Side-chain swaps in a minibinder for a YQBQ-like domain

The surface covered by this 71-residue minibinder spans strands, helices and loops of a YQBQ-like domain-containing protein from Lentilactobacillus buchneri, and mixes hydrophobic side chains with charged ones. In the starting design, the binder's long, acidic N-terminal loop ran along a target strand, and its first helix lay against the adjoining surface. All structures and binding changes described here were predicted by computation, not observed.

Target sequence: MRYLKNEDTLVFPSSTLTQRFTQVCKLAKIPHKAKVVTKHKLSPVLNDDKSYFDMLKSSIKEARKANGNHYFVADHYGTVELRKAPYYRTKIILGDKSSAESFTFEKSIDNAYNAIKVVKTSKKEKAKVTATKIVQAGKQGNTLQRWGKLQKIEKVTKDKTNLAQMKVRASNLLKLYNRQTYKLSITCTGNQALRAGNSVYVKLSSLKDIGLGTKQLVITKSTITFDPNYTADLEIKVRMS

Starting binder sequence: GEEPAFFGDDDDDDDDGRAFFMRIIARHGVRRARRELGNPTREEMREFIRRRYPDMSDDFAAFLDDFLRRQ

The two are predicted to dock like this:
């Protein structure tokens, strides 16, 4: 995007996700509204060669790492809104005995990790400083044995971050990422409440056998089709957190 | 279409997120051009938006050309 083409780069100081959302939207000269006010101050970030999308994606991810909340950005009749999921908790049930016409189900470890390595480059030491946390064998099973080693590298830019803080970050990230990802795609009868960020109940008998039972799940993508019928194509991404 | 959104997840399609912002910027730019210029031609709208975003990327410029063709 144009705002990152010059020699100067955009710096986020220590600031909240809400502040960063507002700043980006003002720079993009677009109508916006923060439907959520976040309190956690995120670490400073140098946005070098990043689009508005990439800047916000990074900050949303850091906020989720800090408090587990799923934030998202939506277009509301030409106004860009920062929201927290679920935005609206519907009572809609998508299941074999209701409005679901078809579904597909994917299970993946493509974004699962069982080892986290937190790294910084220290100007004082002129070297990389690392903290590593890895899954240990135990009663919960051993994902190292089941998947092999799947390591995520997390770089920290704050020079004042000490080793203890890096170890805590590695532990939090391991807890977050040592999980399988499930992607559920549902085609169903159209309904105006079936929008990304809203929650629905899913009751599919074929998923009960794999432990997914009846659950309130957040729609992550919604595509409406009017021809030949009014239908919704929904994507739901589930992690075990 | 429907109300688009993105969650900034590792699993999200980056193309969808970039398209989201480009569409919003282009739509708002067209609305502003119509308000200020009256009944502008496609070329007048393009120039107005380029003047509003003088450092627009090649990717956005290509997106804008396609967006204006559909108006």
């Amino acid at each position: 995007m144009r705002y990152l083409k010059n020699e100067d780069t955009l710096v986020f100081p220590s600031s909240t996700l809400t502040q960063r959302f507002t700043q980006v939207c003002k720079l993009a000269k677009i109508p916006h509204k923060a439907k959520v006010v976040t309190k956690h101050k995120l670490s400073p970030v140098l946005n070098d060669d990043k689009s508005y999308f990439d800047m916000l994606k990074s900050s949303i991810k850091e906020a989720r790492k800090a408090n587990g909340n799923h934030y998202f950005v939506a277009d509301h009749y030409g106004t860009v809104e920062l929201r927290k999921a679920p935005y609206y908790r519907t009572k809609i049930i998508l299941g074999d005995k209701s409005s679901a016409e078809s579904f597909t189900f994917e299970k993946s470890i493509d974004n699962a990790y069982n080892a986290i390595k937190v790294v910084k480059t220290s100007k004082k030491e002129k070297a990389k400083v690392t903290a590593t946390k890895i899954v240990q064998a135990g009663k919960q099973g051993n994902t190292l044995q089941r998947w092999g080693k799947l390591q995520k590298i997390e770089k920290v830019t704050k020079d004042k971050t000490n080793l203890a803080q890096m170890k805590v970050r590695a532990s939090n990230l391991l807890k977050l990422y040592n999980r399988q990802t499930y992607k559920l795609s549902i085609t169903c009868t159209g309904n105006q409440a079936l929008r990304a960020g809203n929650s629905v109940y899913v009751k599919l008998s074929s998923l009960k056998d794999i432990g997914l039972g009846t659950k309130q799940l957040v729609i992550t993508k919604s595509t409406i089709t009017f021809d030949p019928n009014y239908t919704a194509d929904l994507e739901i991404k589930v992690r075990m957190s | 279409g429907e109300e688009p959104a993105f969650f900034g997840d590792d699993d999200d399609d980056d193309d969808d997120g970039r398209a989201f912002f480009m569409r919003i910027i282009a739509r708002h730019g067209v609305r502003r051009a119509r308000r200020e210029l009256g009944n502008p031609t496609r070329e007048e709208m393009r120039e107005f938006i380029r003047r509003r975003y003088p450092d627009m990327s090649d990717d956005f410029a290509a997106f804008l050309d396609d967006f204006l063709r559909r108006q």

Every swap was made in the binder, and each design was compared with the baseline, the best design up to that point.

The first design changed F to W at position 6 and D to G at position 11, both in the long loop, and was predicted to be neutral. The larger ring kept target F53 and the backbone hydrogen bond to V73, while its packing shifted from V73 to K57 and I60. Glycine gave up the bonds to target N111, K237 and R239. A gain and a loss may have cancelled, and the baseline stood.

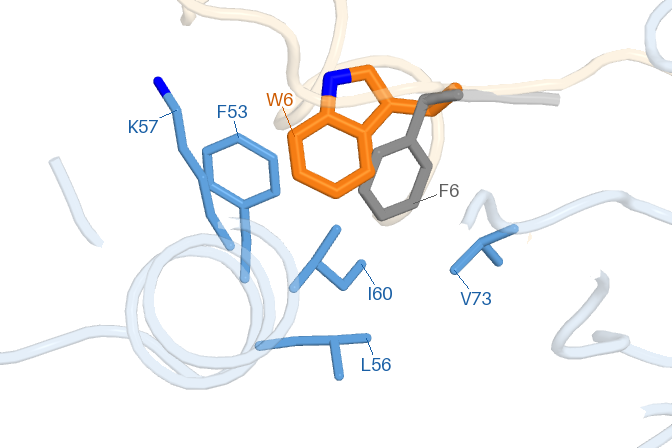
F to W at position 6 beside target F53, K57, I60 and V73, with the old side chain gray, the new one orange and target residues blue. Throughout, dashed lines are the polar contacts of just the one model drawn; a bond that most other predictions lack is treated as absent in the text.

Swapping F to W at position 7 and D to Y at position 9 also left predicted affinity about the same. Binder W7 retained target F72 and T220 and reached A85, G197 and V218, while Y9 hydrogen-bonded to target H70. Losses elsewhere, including the backbone bond from binder P4 to target D75, may have offset these additions.

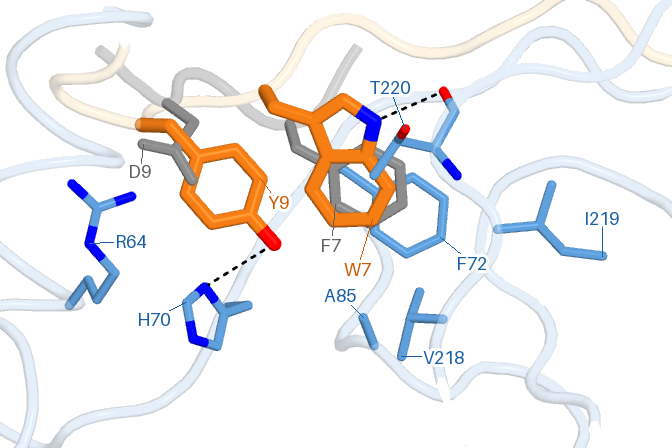
F to W at position 7 and D to Y at position 9, near target H70, F72 and T220.

The next design combined F to W at position 6, D to E at position 16, F to L at position 21 and Y to H at position 53, and was predicted to bind more tightly. Binder W6 lay against target F53, K57 and V73, while binder E3 gained target H76 and binder A5 gained target F72. The other swaps thinned contacts: in the first helix, E16 lost the salt bridge to target K221 and L21 kept only target F53, while binder H53 merely grazed target A28 and K29. Better seating of the loop is plausible, but no swap was isolated. All four entered the baseline.

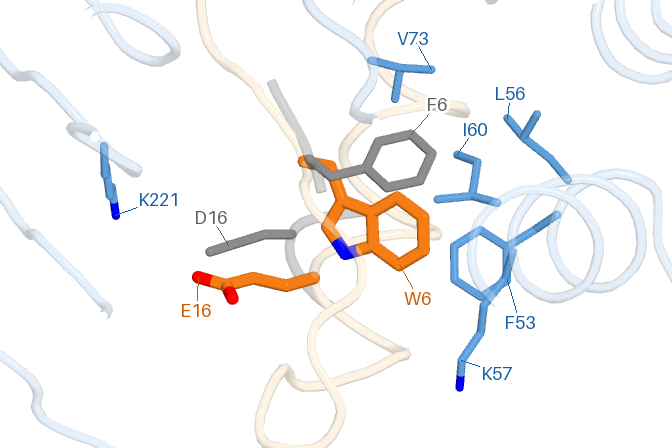
F to W at position 6 and D to E at position 16, with target F53, K57, V73 and K221.

Changing D to E at position 14, G to Q at position 17, H to G at position 28 and D to Y at position 55 was predicted to destabilize the complex greatly. No reliable placement emerged, leaving the new contacts unknown. Binder D14 had paired with target K57, and H28 had rested on target P31. Glutamine might also have crowded target F53, which lay close to the original glycine.

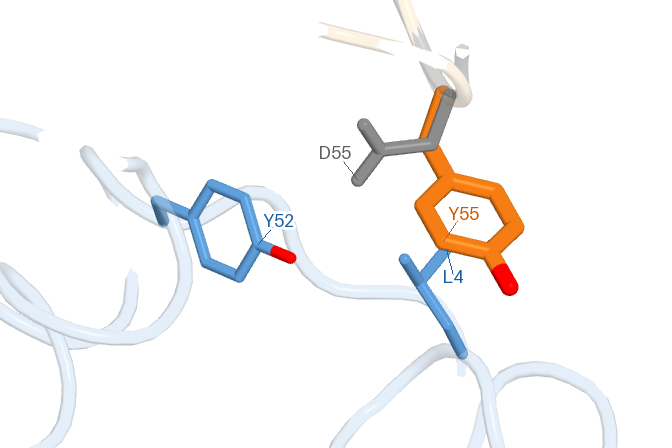
D to Y at position 55, overlaid on the earlier pose near target L4 and Y52.

With W to M at position 6 and H to N at position 53, predicted affinity was far lower, and the binding arrangement was uncertain. Binder H53 had hardly engaged the target, so the likelier cause was replacing a broad, rigid ring with a flexible chain against target F53, K57 and V73.

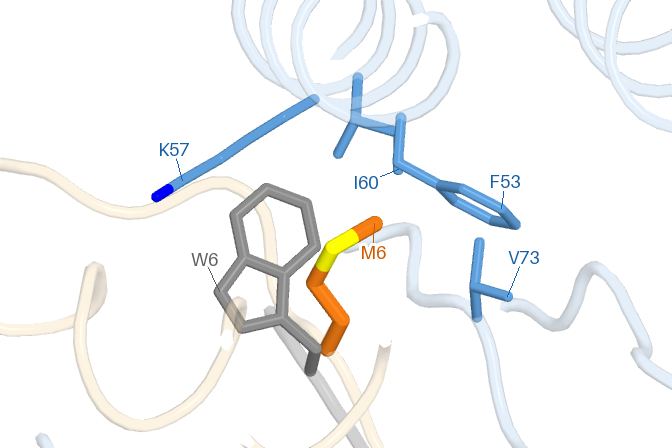
W to M at position 6 among target F53, K57, I60 and V73.

The pairing of D to N at position 9 with F to L at position 20 was predicted to be beneficial. In the loop, N9 replaced a salt bridge to target R64 with a hydrogen bond. In the first helix, L20 kept target D75 but released V73 and A74, while binder L21 gained target V80 and binder I24 gained target P31. The smaller side chain may have let the helix settle differently. Binder E2 also formed a salt bridge with target R195. This design became the baseline.

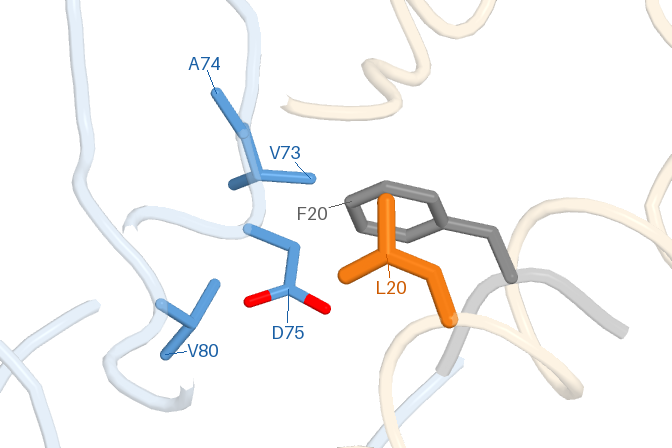
F to L at position 20 beside target V73, A74, D75 and V80.

A design carrying P to R at position 4 and D to N at position 55 was predicted to bind more weakly. Binder R4 preserved the backbone bond to target D75, and position 55, in a later loop, lost only glancing contacts, but binder E2 parted from target R195. Proline's rigidity may have helped orient the N-terminal segment.

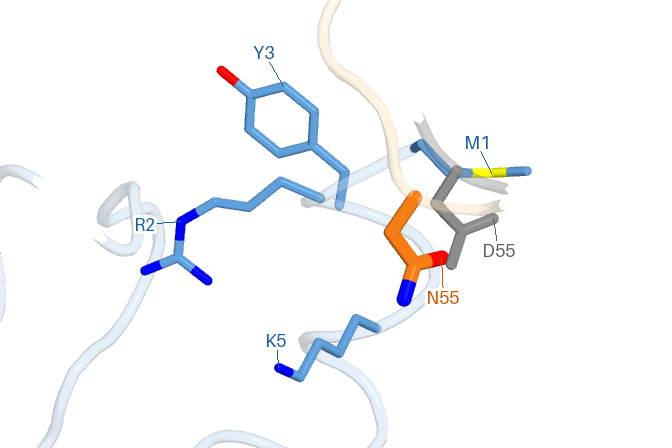
D to N at position 55 near target M1, R2, Y3 and K5.

Together, E to D at position 16, R to E at position 18, D to T at position 55 and S to T at position 57 lowered predicted affinity. The shorter D16 lost the salt bridge to target K221 that E16 made in this baseline. Reversing the charge at position 18 removed the bridge to target D54, which now lay near the like-charged binder D14. New hydrogen bonds from binder T57 to the backbone of target R2 and Y3 apparently did not compensate.

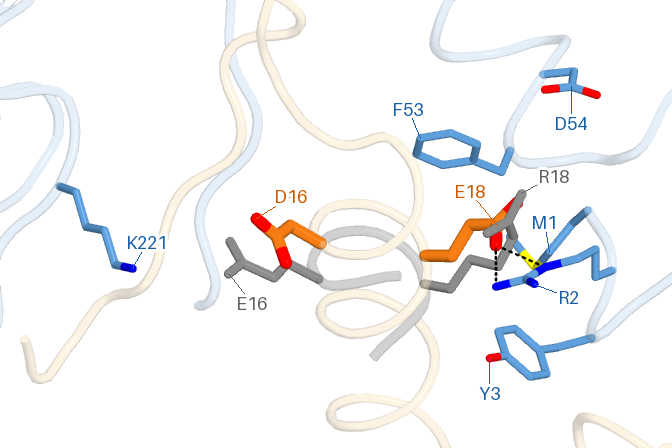
R to E at position 18 and E to D at position 16, with target F53, D54 and K221.

Swapping G to A at position 1, D to M at position 11, E to L at position 16 and I to N at position 24 was predicted to be strongly deleterious. The binder could not be placed with confidence. It had lost the acids that paired with target K237 and K221, and a polar amide probably suited target P31 and V80 less well than isoleucine had.

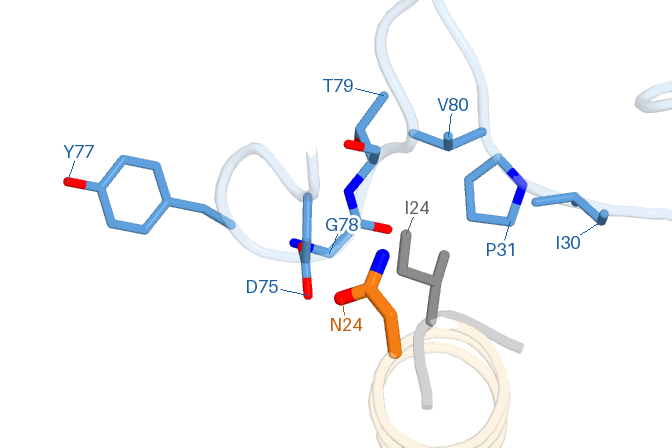
I to N at position 24, superimposed on the earlier pose with target P31, D75, G78 and V80.

Another design changed E to L at position 16, R to N at position 52, D to N at position 55 and F to M at position 60, and was predicted to bind far more weakly. Leucine could not pair with target K221. In the second helix, N52 kept a backbone bond to target K29 but lacked arginine's packing there, while M60, in the third, made no lasting contact. Binder E2 also lost target R195, so several losses may have accumulated.

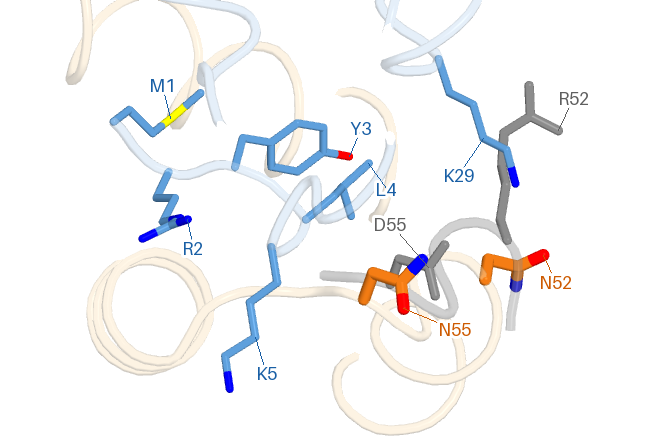
D to N at position 55 and R to N at position 52, near target R2, Y3 and K29.

The combination of G to A at position 8 and D to N at position 55 was predicted to be neutral and was not retained. Alanine preserved the backbone bond to target R64, and asparagine lost only faint contact with target R2 and Y3. This suggested that the accompanying swaps, including the removal of proline, had caused the earlier declines involving binder N55.

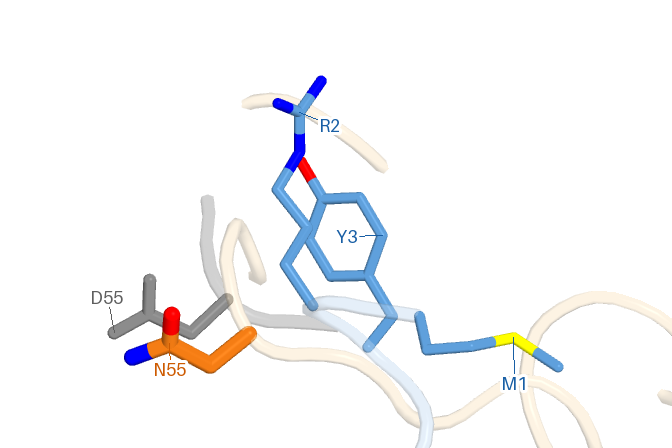
D to N at position 55 beside target M1, R2 and Y3.

Changing D to Q at position 14 and D to Y at position 55 was predicted to destabilize the complex severely. Binder Q14 still lay against target F53 and K57 but could not form the salt bridge. Tyrosine acquired contacts with target S51, Y52 and M55, while binder R52 lost its packing against target K29 and binder F7 its bond to target R64. Either the missing charge or a shift around the tyrosine could have been responsible.

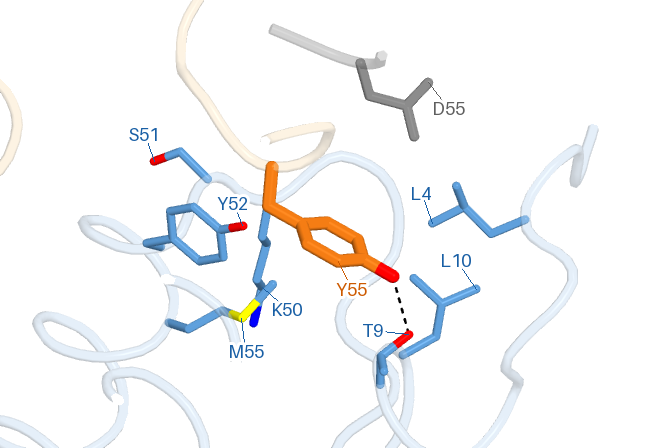
D to Y at position 55 near target S51, Y52 and M55, with the old binder overlaid on the new pose.

With D to Q at position 11, D to E at position 12, R to Q at position 31 and R to Q at position 52, predicted affinity was much lower. Binder Q11 lost target K237, although E12 kept it, and binder D10 switched to it from target K61. Binder Q52 scarcely reached target K29, while Q31 lost only marginal contacts. A rearranged acidic loop and a looser second helix may both have mattered.

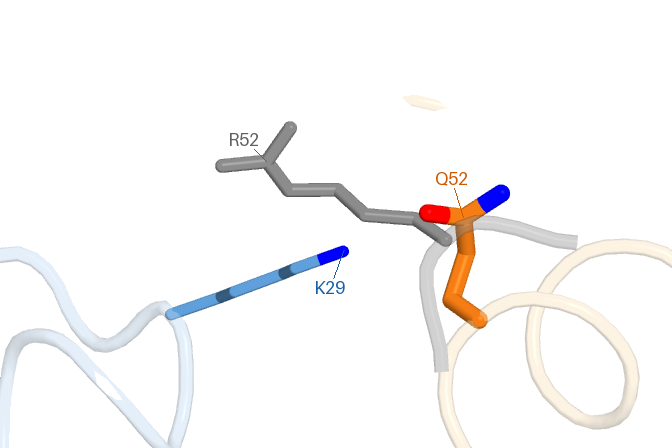
R to Q at position 52 beside target K29.

A design with F to V at position 7, N to W at position 9, R to F at position 18 and D to W at position 55 was predicted to bind much more weakly. No dependable structure was available to explain this. The swaps did remove the ring that had met target F72 and T220, along with polar partners of target R64 and D54.

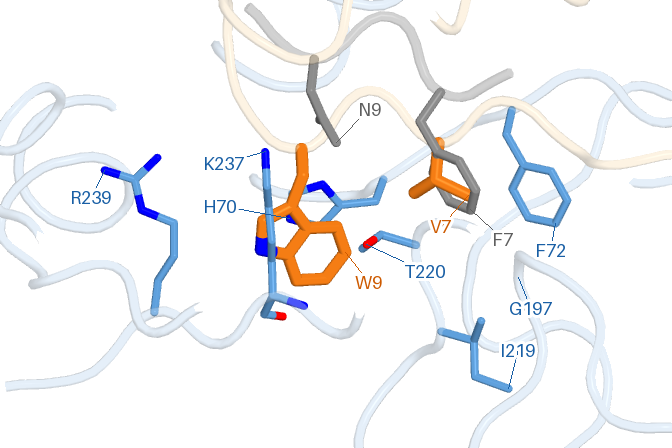
F to V at position 7 and N to W at position 9, with target H70, F72 and T220.

Swapping G to H at position 1 and W to T at position 6 was predicted to be highly deleterious, and left the binder's placement unresolved. The terminal glycine had only brushed the target, whereas tryptophan had covered target F53, K57 and V73. Threonine was probably too small and polar to do the same.

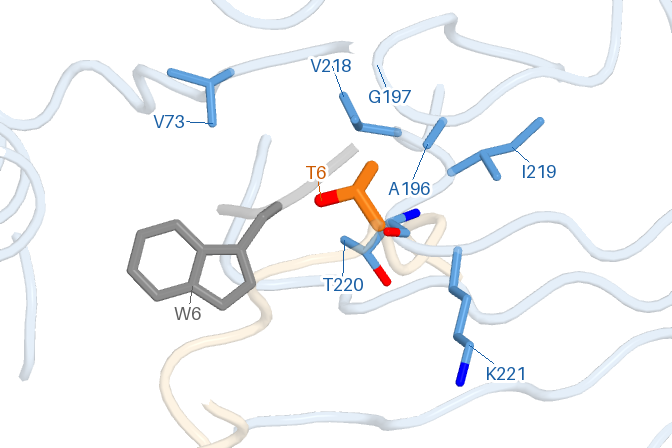
W to T at position 6, laid onto the earlier pose with target V73, A196 and T220.

Predicted affinity was tested next with E to G at position 2, D to E at position 10, R to H at position 52 and D to E at position 55, and came out lower. Binder G2 lost the salt bridge to target R195, and E10 lost that to target K61 despite keeping its charge, suggesting that length mattered. Binder H52 held only the backbone bond to target K29, and new packing between binder E55 and target K5 seemingly offered too little in return.

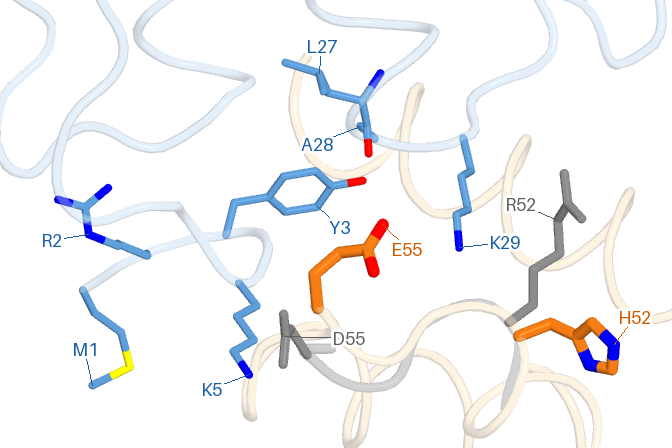
D to E at position 55 and R to H at position 52, near target K5 and K29.

Changing E to M at position 3 and R to T at position 18 was predicted to destabilize the complex greatly. Methionine surrendered the hydrogen bond to target H76 and the salt bridges to R83 and R195. Threonine touched target M1 in place of F53 and D54. The loss of charge pairing at separate sites was the likely cause, though their shares could not be distinguished.

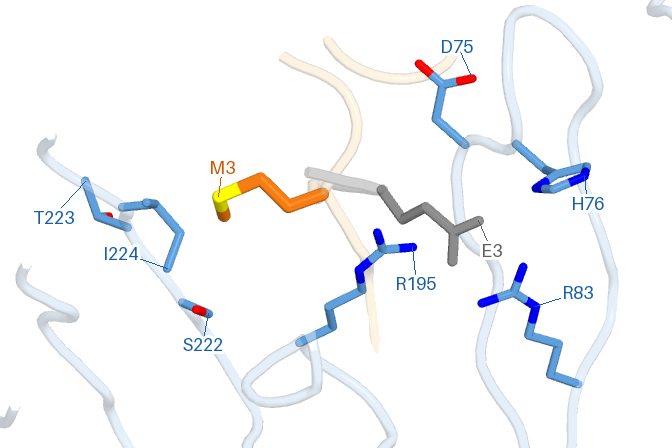
E to M at position 3 among target D75, H76, R83 and R195.

The best design overall was therefore the sixth, which was predicted to bind far more tightly than the start. It carried the new binder residues W6, N9, E16, L20, L21 and H53.

Final binder sequence: GEEPAWFGNDDDDDDEGRALLMRIIARHGVRRARRELGNPTREEMREFIRRRHPDMSDDFAAFLDDFLRRQ

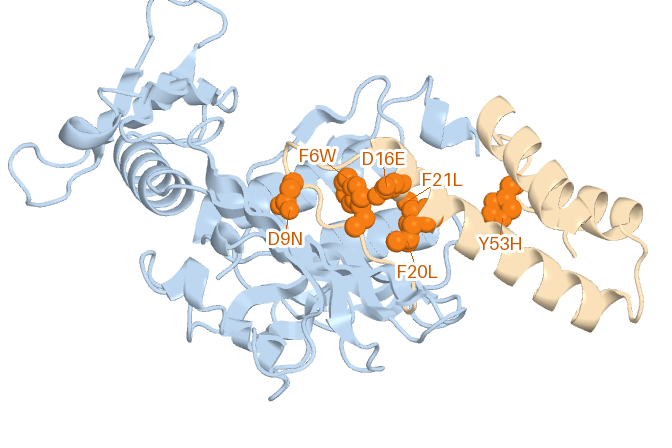
The whole final complex, with the target pale blue, the binder pale orange and side chains that differ from the start as orange spheres.

Against this target, the predictions favored a loop whose backbone bonded to target V73 and D75, with proline at binder position 4 and aromatic side chains at positions 6 and 7, facing target F53 and F72 respectively. In the first helix they favored aliphatic residues at positions 20, 21 and 24, over the patch around target I30, P31, D75 and V80. Around this core, they favored matched charges: binder E2 and E3 toward target R195, with E3 also reaching R83, and binder D10, D11, D14 and E16 toward target K61, K237, K57 and K221 respectively. Arginine suited position 18, opposite target D54, and position 52, along target K29.

Because the swaps came in groups, these preferences remain inferences. The predictions argued against removing the ring at position 6, making position 24 polar, or trading the charged contacts for extra packing at the periphery, where added contacts around binder position 55 never accompanied higher predicted affinity.